The target, a peptidase C39-like domain-containing protein, posed the problem of covering a helix and an adjoining loop where aromatic and methionine side chains lie among small, polar and acidic ones. A nanobody binding there has to bury nonpolar surface without stranding polar groups.

Target sequence: MSRWKPYNPNPRASNVGDCTVRAISKALNQDWETTYAGLSFMGFSLSDMPSANHVWSAYLRRKGFRRHLVDDHNQDIYTVRDFCEDNPKGTYILAIDGHVVCVQDGYYWDSWDSGNEIPIYYWER

Starting nanobody: EVQLVESGGGLVQPGGSLRLSCAASGRTFSVHLYGWFRQAPGKGRELVASIFRSSDITYYPDSVEGRFTISRDNAKRMVYLQMNSLRAEDTAVYYCAARIIFSPESFENYWGQGTQVTVSS

Backbone model:
Amino acid sequence: MSRWKPYNPNPRASNVGDCTVRAISKALNQDWETTYAGLSFMGFSLSDMPSANHVWSAYLRRKGFRRHLVDDHNQDIYTVRDFCEDNPKGTYILAIDGHVVCVQDGYYWDSWDSGNEIPIYYWER
Amino acid sequence: EVQLVESGGGLVQPGGSLRLSCAASGRTFSVHLYGWFRQAPGKGRELVASIFRSSDITYYPDSVEGRFTISRDNAKRMVYLQMNSLRAEDTAVYYCAARIIFSPESFENYWGQGTQVTVSS
């Protein structure tokens, strides 16, 4: 059975350019606009762009998330789908090279099937 | 290319109120965010209120939530900060700020000269 839940909260039709807003919206159960505003304010506060890693990282830390590396021995072969199988409960945000995806209760919520992507680190609350 | 001029600072007793004003000029239609920052002596500048130019969505840190209110009047090109229930720790220079975003990778922040707020018994 597929662990992919198609998900795109963007009210205007989206592309991969808003993956951080998408993943965080699912993880926090908040609408796209609320997430975008929060990231925008954090960027203003930190004098950088919302897309800068330290900006959306600071937003997540403020929301109670902590960052963890994916186990090094699995880094090149351990997929988003594998992460879902190993973590059937909880809410996580997985960072991939050039992408971010929410894993919640053993499913990944994304606008495309990112199940074969290789996460580098993840955020857990 | 946005000029910002603050006014309304001054000396006030604890528990008192002040209203700060910021007159914006130049390319204000291009502004993404307005905000108020403050800086106490020996401290970094911190954001205490922000509002989008094109919507009423606002932000306040916990330290001022419920006490400070940002507002704007785009027709008059004014930004305001209503500060209520003031405390000694609110003593700082308050700066009006505006942010323009040119691309996903570039922005400019514009700053006023600052206005002193002193809360003293």

Numbering is sequential along each chain, not by an antibody scheme. All structures and outcomes were computed, and none was confirmed by experiment.

At the start, the binder's L33, F37, S50, F52 and A97 gathered around target F41 and F44, while CDR3 reached the loop at target S47 to M49. Each trial was compared with the parent, the best design up to that point. Edits always refer to binder residues.

## Trial 1: positions 59, 106 and 107

Y59V+S106F+F107Q ranked far worse. Binder Y59 had rested against target F41 and hydrogen-bonded to R62, and binder F107 had covered target S47, D48 and M49. The variant could not be placed reliably. Removing both rings was a plausible cause, although S106F may have contributed.

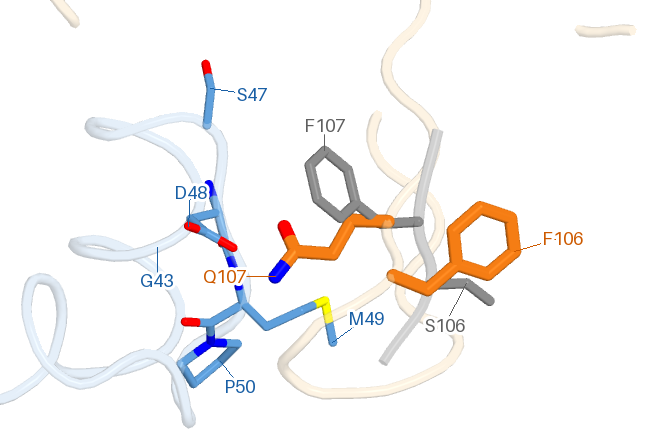
F107Q and S106F are overlaid on the parent's pose near target S47, D48 and M49, with old side chains gray, new ones orange and target residues blue. Dashes in these pictures mark polar contacts in a single prediction; the text follows the consensus of the predictions, so the two can differ.

## Trial 2: positions 33, 51 and 58

With L33H+I51M+T58F, predicted affinity decreased sharply and the binding pose became uncertain. Binder L33 had lain against target S40, F41 and F44, whereas positions 51 and 58 only grazed F41. A polar histidine may have suited that largely nonpolar patch poorly, but it was not tested alone.

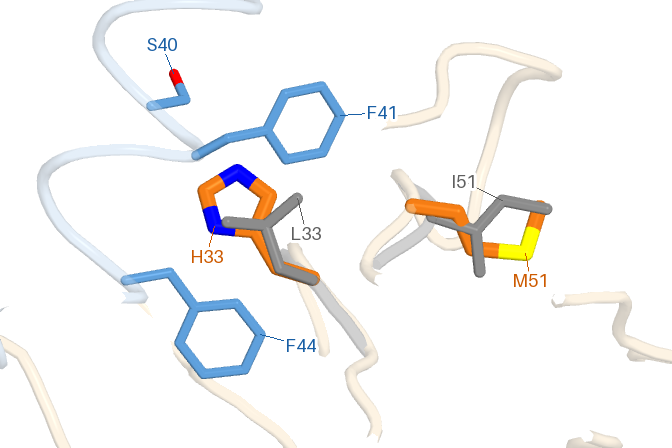
L33H and I51M are overlaid on the parent's pose beside target S40, F41 and F44.

## Trial 3: positions 34, 59 and 106

Y34N+Y59I+S106F ranked far below the parent, with no dependable pose. It removed the tyrosine that bonded to target R62 and another at the edge of target F44. Like trial 1, it also put phenylalanine at 106, which had no stable contact, so the cause remained ambiguous.

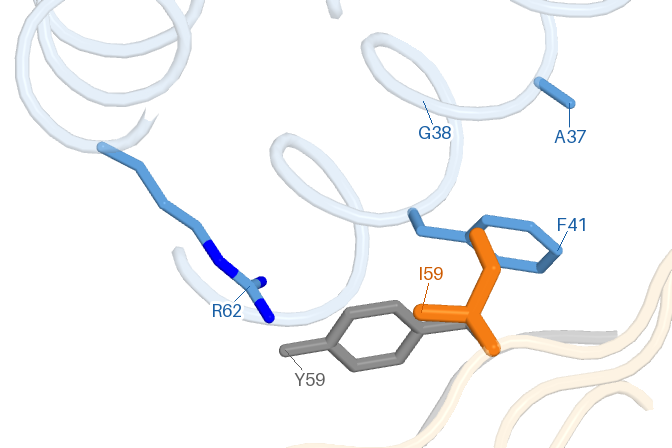
Y59I is overlaid on the parent's pose near target F41 and R62.

## Trial 4: position 99

R99Q decreased predicted affinity. In CDR3, arginine had hydrogen-bonded to the backbone of target G43 and D48 while lying against F44. Glutamine kept only the F44 contact, and binder I101 also lost target M49. The shorter, neutral side chain probably could not bridge helix and loop as arginine did.

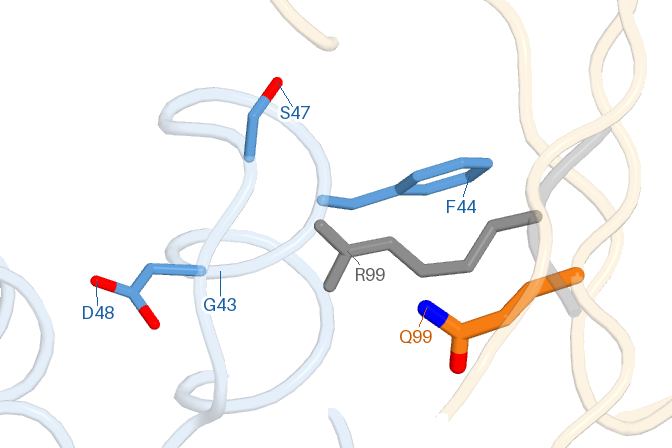
R99Q is shown with target G43, F44 and D48.

## Trial 5: positions 57, 97 and 109

A large decrease in predicted affinity followed I57L+A97W+N109A, and the pose was left unresolved. Binder I57 had contacted target F41, while A97 sat against target F44 and N109 at its margin. Tryptophan may have overfilled the space at 97, though the three edits were not separated.

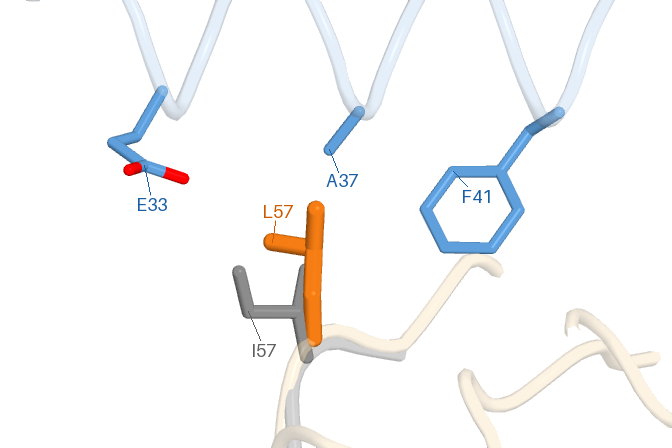
I57L is overlaid on the parent's pose near target A37 and F41.

## Trial 6: position 34

Y34G alone ranked far worse and gave no trustworthy pose. This CDR1 tyrosine had only brushed target F44, so direct contact did not explain the loss. Its bulk may instead have supported the binder's own structure, which flexible glycine would do poorly.

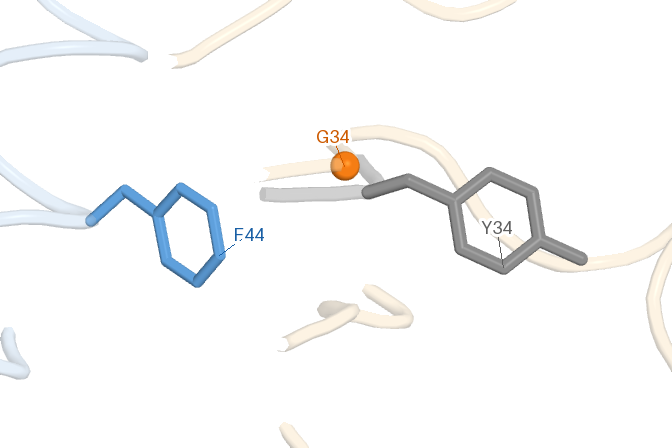
Y34G is shown with target F44.

## Trial 7: positions 50, 59 and 104

S50F+Y59L+P104E increased predicted affinity and became the parent. In CDR2, F50 kept the serine's contacts with target F41 and F44 and added S40. Binder L59 gave up the bond to target R62 and lay against A37 and F41, while E104 remained peripheral.

Elsewhere, binder L47 gained target F41 and F44, and binder H32 formed a hydrogen bond to target Y36. Binder L33 lost target S40 and F41, and binder F52 also lost F41. Better nonpolar coverage of the target's phenylalanines may have outweighed these losses, but the gain belonged to the combination.

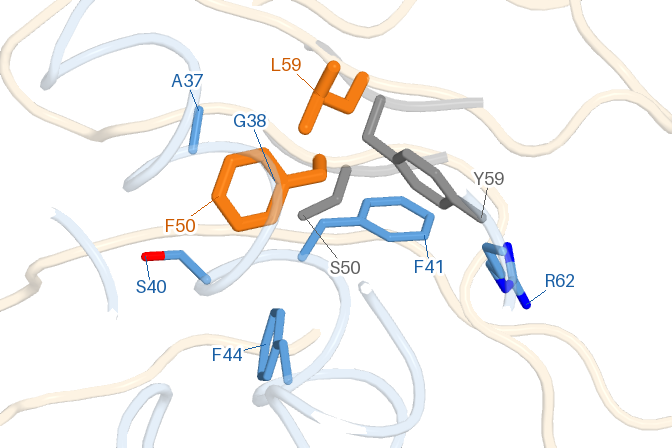
S50F and Y59L are shown with target A37, S40, F41, F44 and R62.

## Trial 8: position 29

F29D ranked better and was carried forward. Neither residue at this CDR1 position made lasting contact with the target, so the contacts offered no explanation. An indirect effect on loop shape or surface charge was possible.

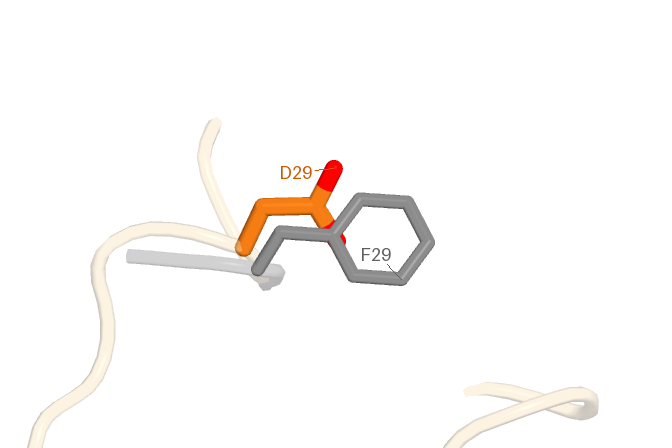
F29D is shown with no target residue close enough to be drawn.

## Trial 9: position 35

Predicted affinity decreased greatly with G35L. Leucine, like glycine, only skirted target F44, but the pose shifted. Binder H32 left target Y36 for R12, binder L33 lost target F44, and binder F50 and F52 gained target A37 and E33, respectively. The added bulk probably disturbed the surface that received F44.

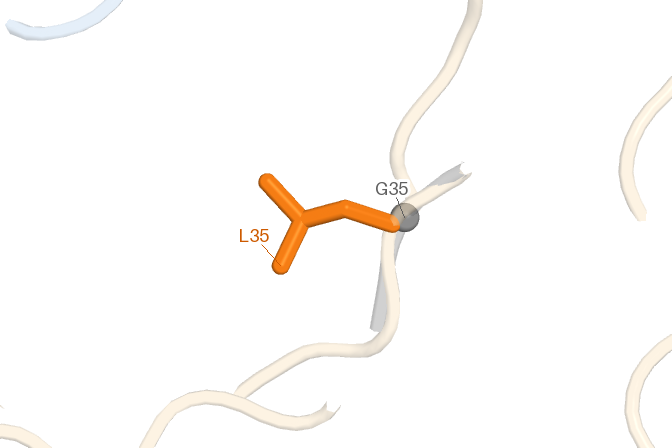
G35L is shown with the old binder overlaid on the new pose and no target residue near enough to draw.

## Trial 10: position 98

A98T left the ranking essentially unchanged and was not kept. Both side chains were marginal to target F44. Binder F50 and A97 lost their contacts with F44, yet the modestly larger, polar threonine appeared to be tolerated.

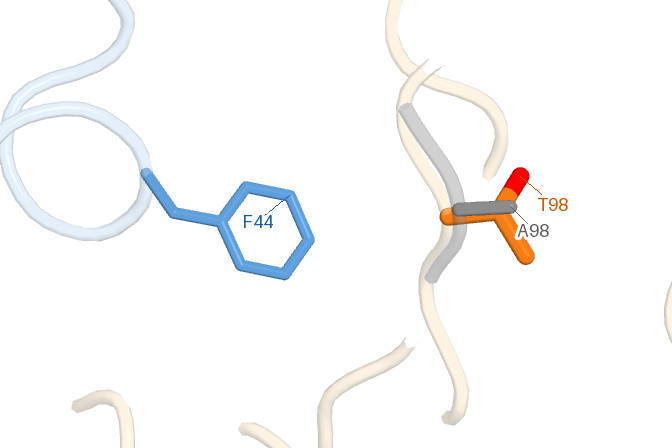
A98T is shown with target F44.

## Trial 11: position 107

F107I ranked much worse, and the complex could no longer be modelled with confidence. The phenylalanine had spanned target S47, D48 and M49. Since isoleucine is also nonpolar, this loop probably required the ring's breadth and flat shape, consistent with the result for glutamine in trial 1.

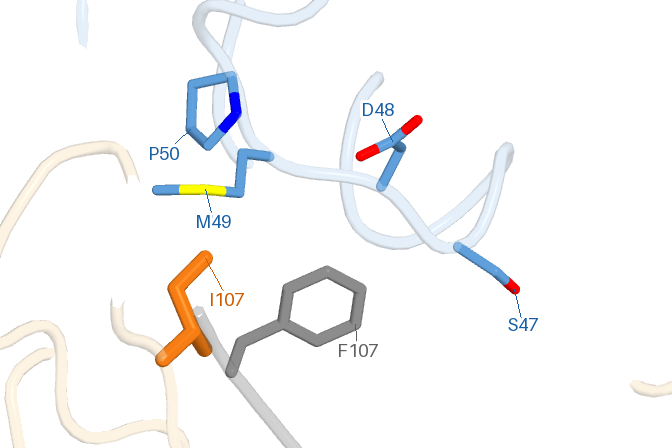
F107I is shown with target S47, D48, M49 and P50.

## Trial 12: positions 32, 35 and 97

H32Y+G35Y+A97V caused a steep decrease in predicted affinity and yielded no reliable pose. It replaced the histidine bonded to target Y36 and enlarged two small residues near target F44. Crowding would agree with trials 5 and 9, although no edit was isolated here.

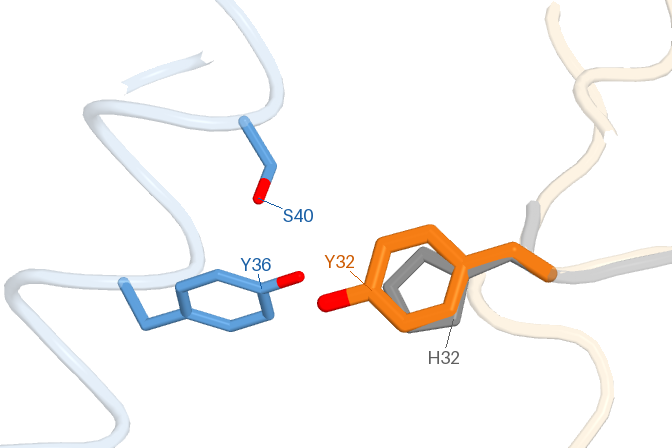
H32Y is overlaid on the parent's pose beside target Y36 and S40.

## Trial 13: positions 59, 97 and 98

L59Y+A97G+A98G ranked far worse. The tyrosine added target G38 to leucine's contacts with A37 and F41. Binder G97 largely lost target F44, as did binder F50, which gained target A37, while binder W111 came against F44. Either the ring at 59 or the flexibility of adjacent glycines could have impaired the fit.

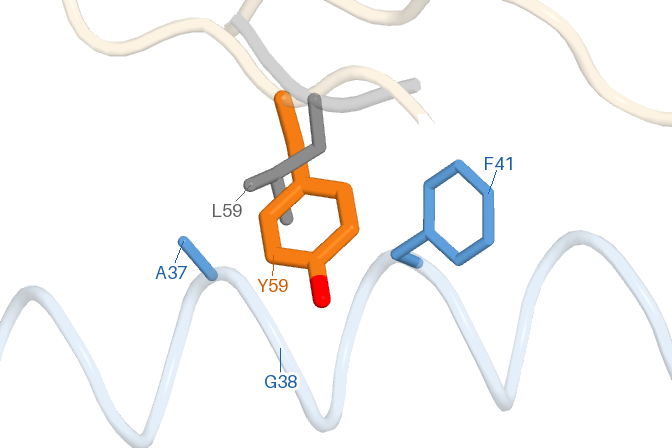
L59Y is shown with target A37, G38 and F41.

## Trial 14: positions 34, 100 and 101

Predicted affinity increased with Y34W+I100V+I101Y, which became the new parent. Binder I101 had contacted target M49, and Y101 extended this to P50. Binder W34 stayed at the fringe of target F44, V100 made no consistent contact, and H32 no longer nestled against target Y36. Aromatic rings pair well with methionine and proline, making Y101 a plausible but unproven source of the gain.

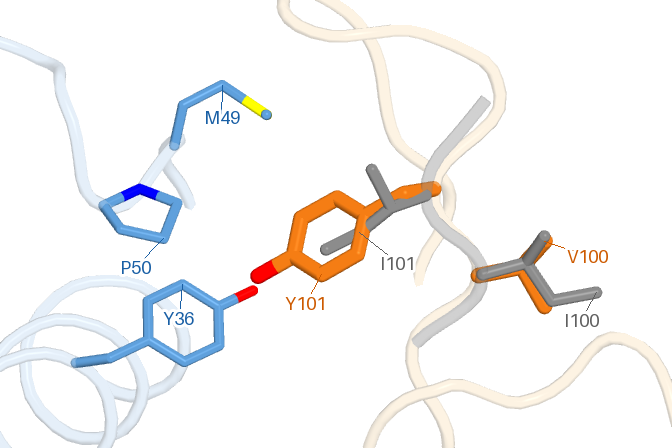
I101Y and I100V are shown with target Y36, M49 and P50.

## Trial 15: position 59

L59Y on its own ranked far below the parent. As in trial 13, tyrosine reached target G38 as well as A37 and F41, and binder F50 gained target A37. The original bond to target R62 did not return. With F50 present, leucine probably fitted this stretch of helix better, despite touching less of it.

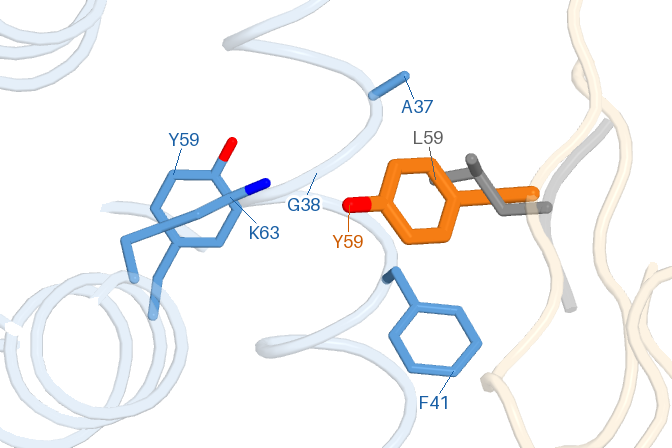
L59Y is shown with the target's A37, G38, F41, Y59 and K63.

## Trial 16: positions 101, 106 and 109

Y101E+S106D+N109T decreased predicted affinity. Glutamate gave up the tyrosine's hold on target M49 and P50, only skimming Y36 and M49. Binder D106 lost a faint contact with target M49, and T109 drew back from target F44, which N109 had come to contact. Reduced burial and added negative charge near target D48 may both have mattered.

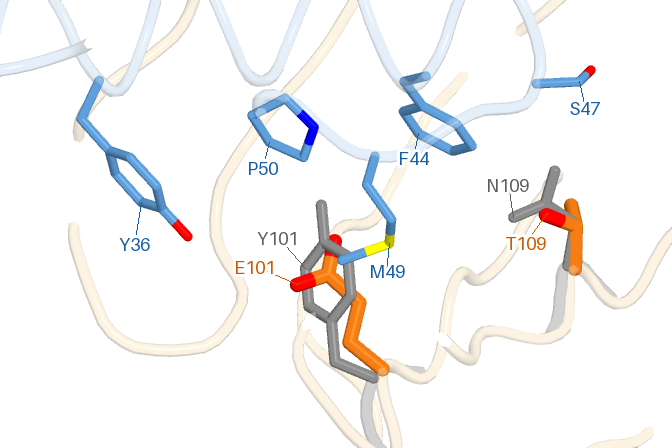
Y101E and N109T are shown with target Y36, F44, M49 and P50.

## Trial 17: positions 33, 59 and 103

L33F+L59F+S103N ranked much worse. Binder F33 added target S40 to its F44 contact, F59 added target G38, and position 103 stayed marginal to target M49. Phenylalanine at 59 thus behaved like the tyrosine of trial 15, suggesting that ring bulk was unfavorable there, though the other edits may have shared responsibility.

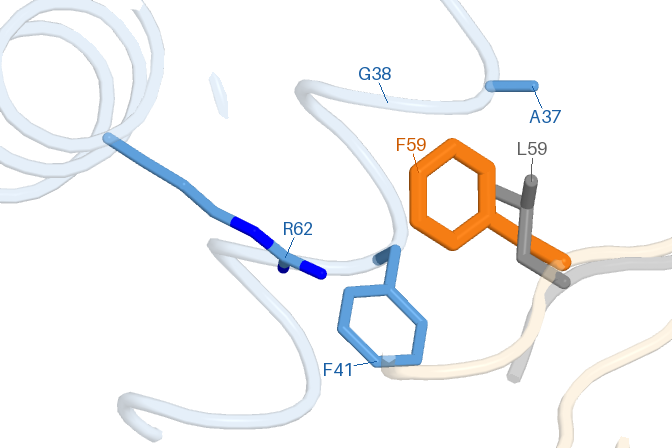
L59F is shown with target A37, G38, F41 and R62.

## Trial 18: positions 34, 50 and 103

W34A+F50Y+S103L produced a large decrease in predicted affinity, with no credible pose. Binder F50 had lain against target S40, F41 and F44, where an added hydroxyl might have been buried without a partner. Shrinking position 34 echoed trial 6 and could also have sufficed. Binder S103 had made only glancing contact with target M49.

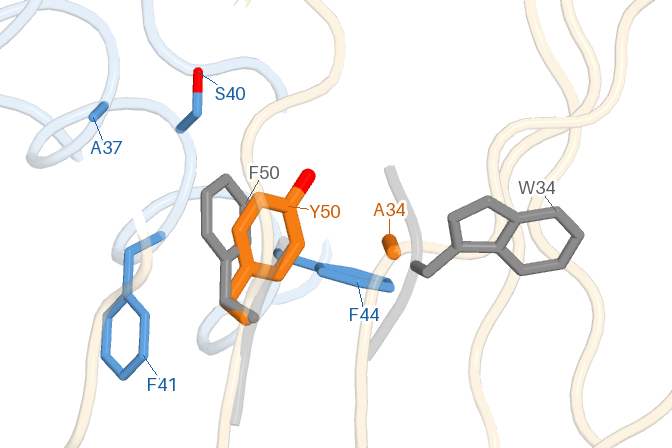
F50Y and W34A are overlaid on the parent's pose near target S40, F41 and F44.

## Final design and site requirements

The best design came from trial 14 and carried F29D+Y34W+S50F+Y59L+I100V+I101Y+P104E. It ranked far better than the start, and its interface was predicted with confidence.

Final nanobody: EVQLVESGGGLVQPGGSLRLSCAASGRTDSVHLWGWFRQAPGKGRELVAFIFRSSDITLYPDSVEGRFTISRDNAKRMVYLQMNSLRAEDTAVYYCAARVYFSEESFENYWGQGTQVTVSS

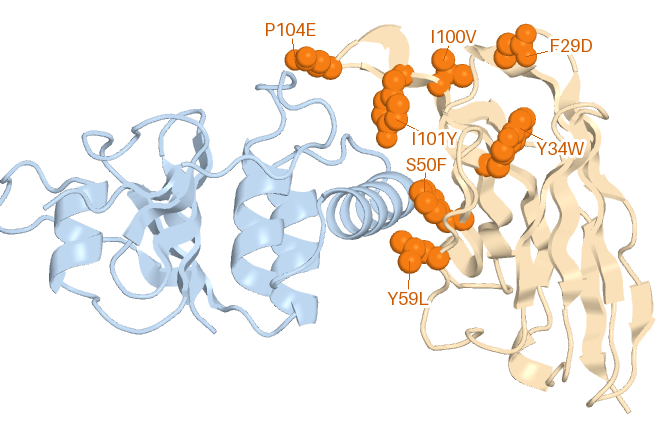
The final complex is shown with the target pale blue, the binder pale orange and side chains that differ from the start as orange spheres.

The predictions favored a largely nonpolar enclosure for target F41 and F44. The binder's L47 and F50 met both rings, L59 and P61 met F41, and L33, F37, A97 and N109 surrounded F44. Binder F52 covered target Y36, A37 and S40. Toward the target loop, the preferred binder residues were arginine at 99 for backbone hydrogen bonds, phenylalanine at 107 across target S47 to M49, and tyrosine at 101 against target M49 and P50. Away from close contact, the predictions favored a large aromatic at binder position 34, glycine at 35 and aspartate at 29.

Single edits argued against removing bulk at 34, adding it at 35, replacing R99 or F107, and restoring tyrosine at 59 alongside F50. Combined edits suggested, less firmly, avoiding larger residues at 97, polar groups at 33 or 50, and an acid at 101.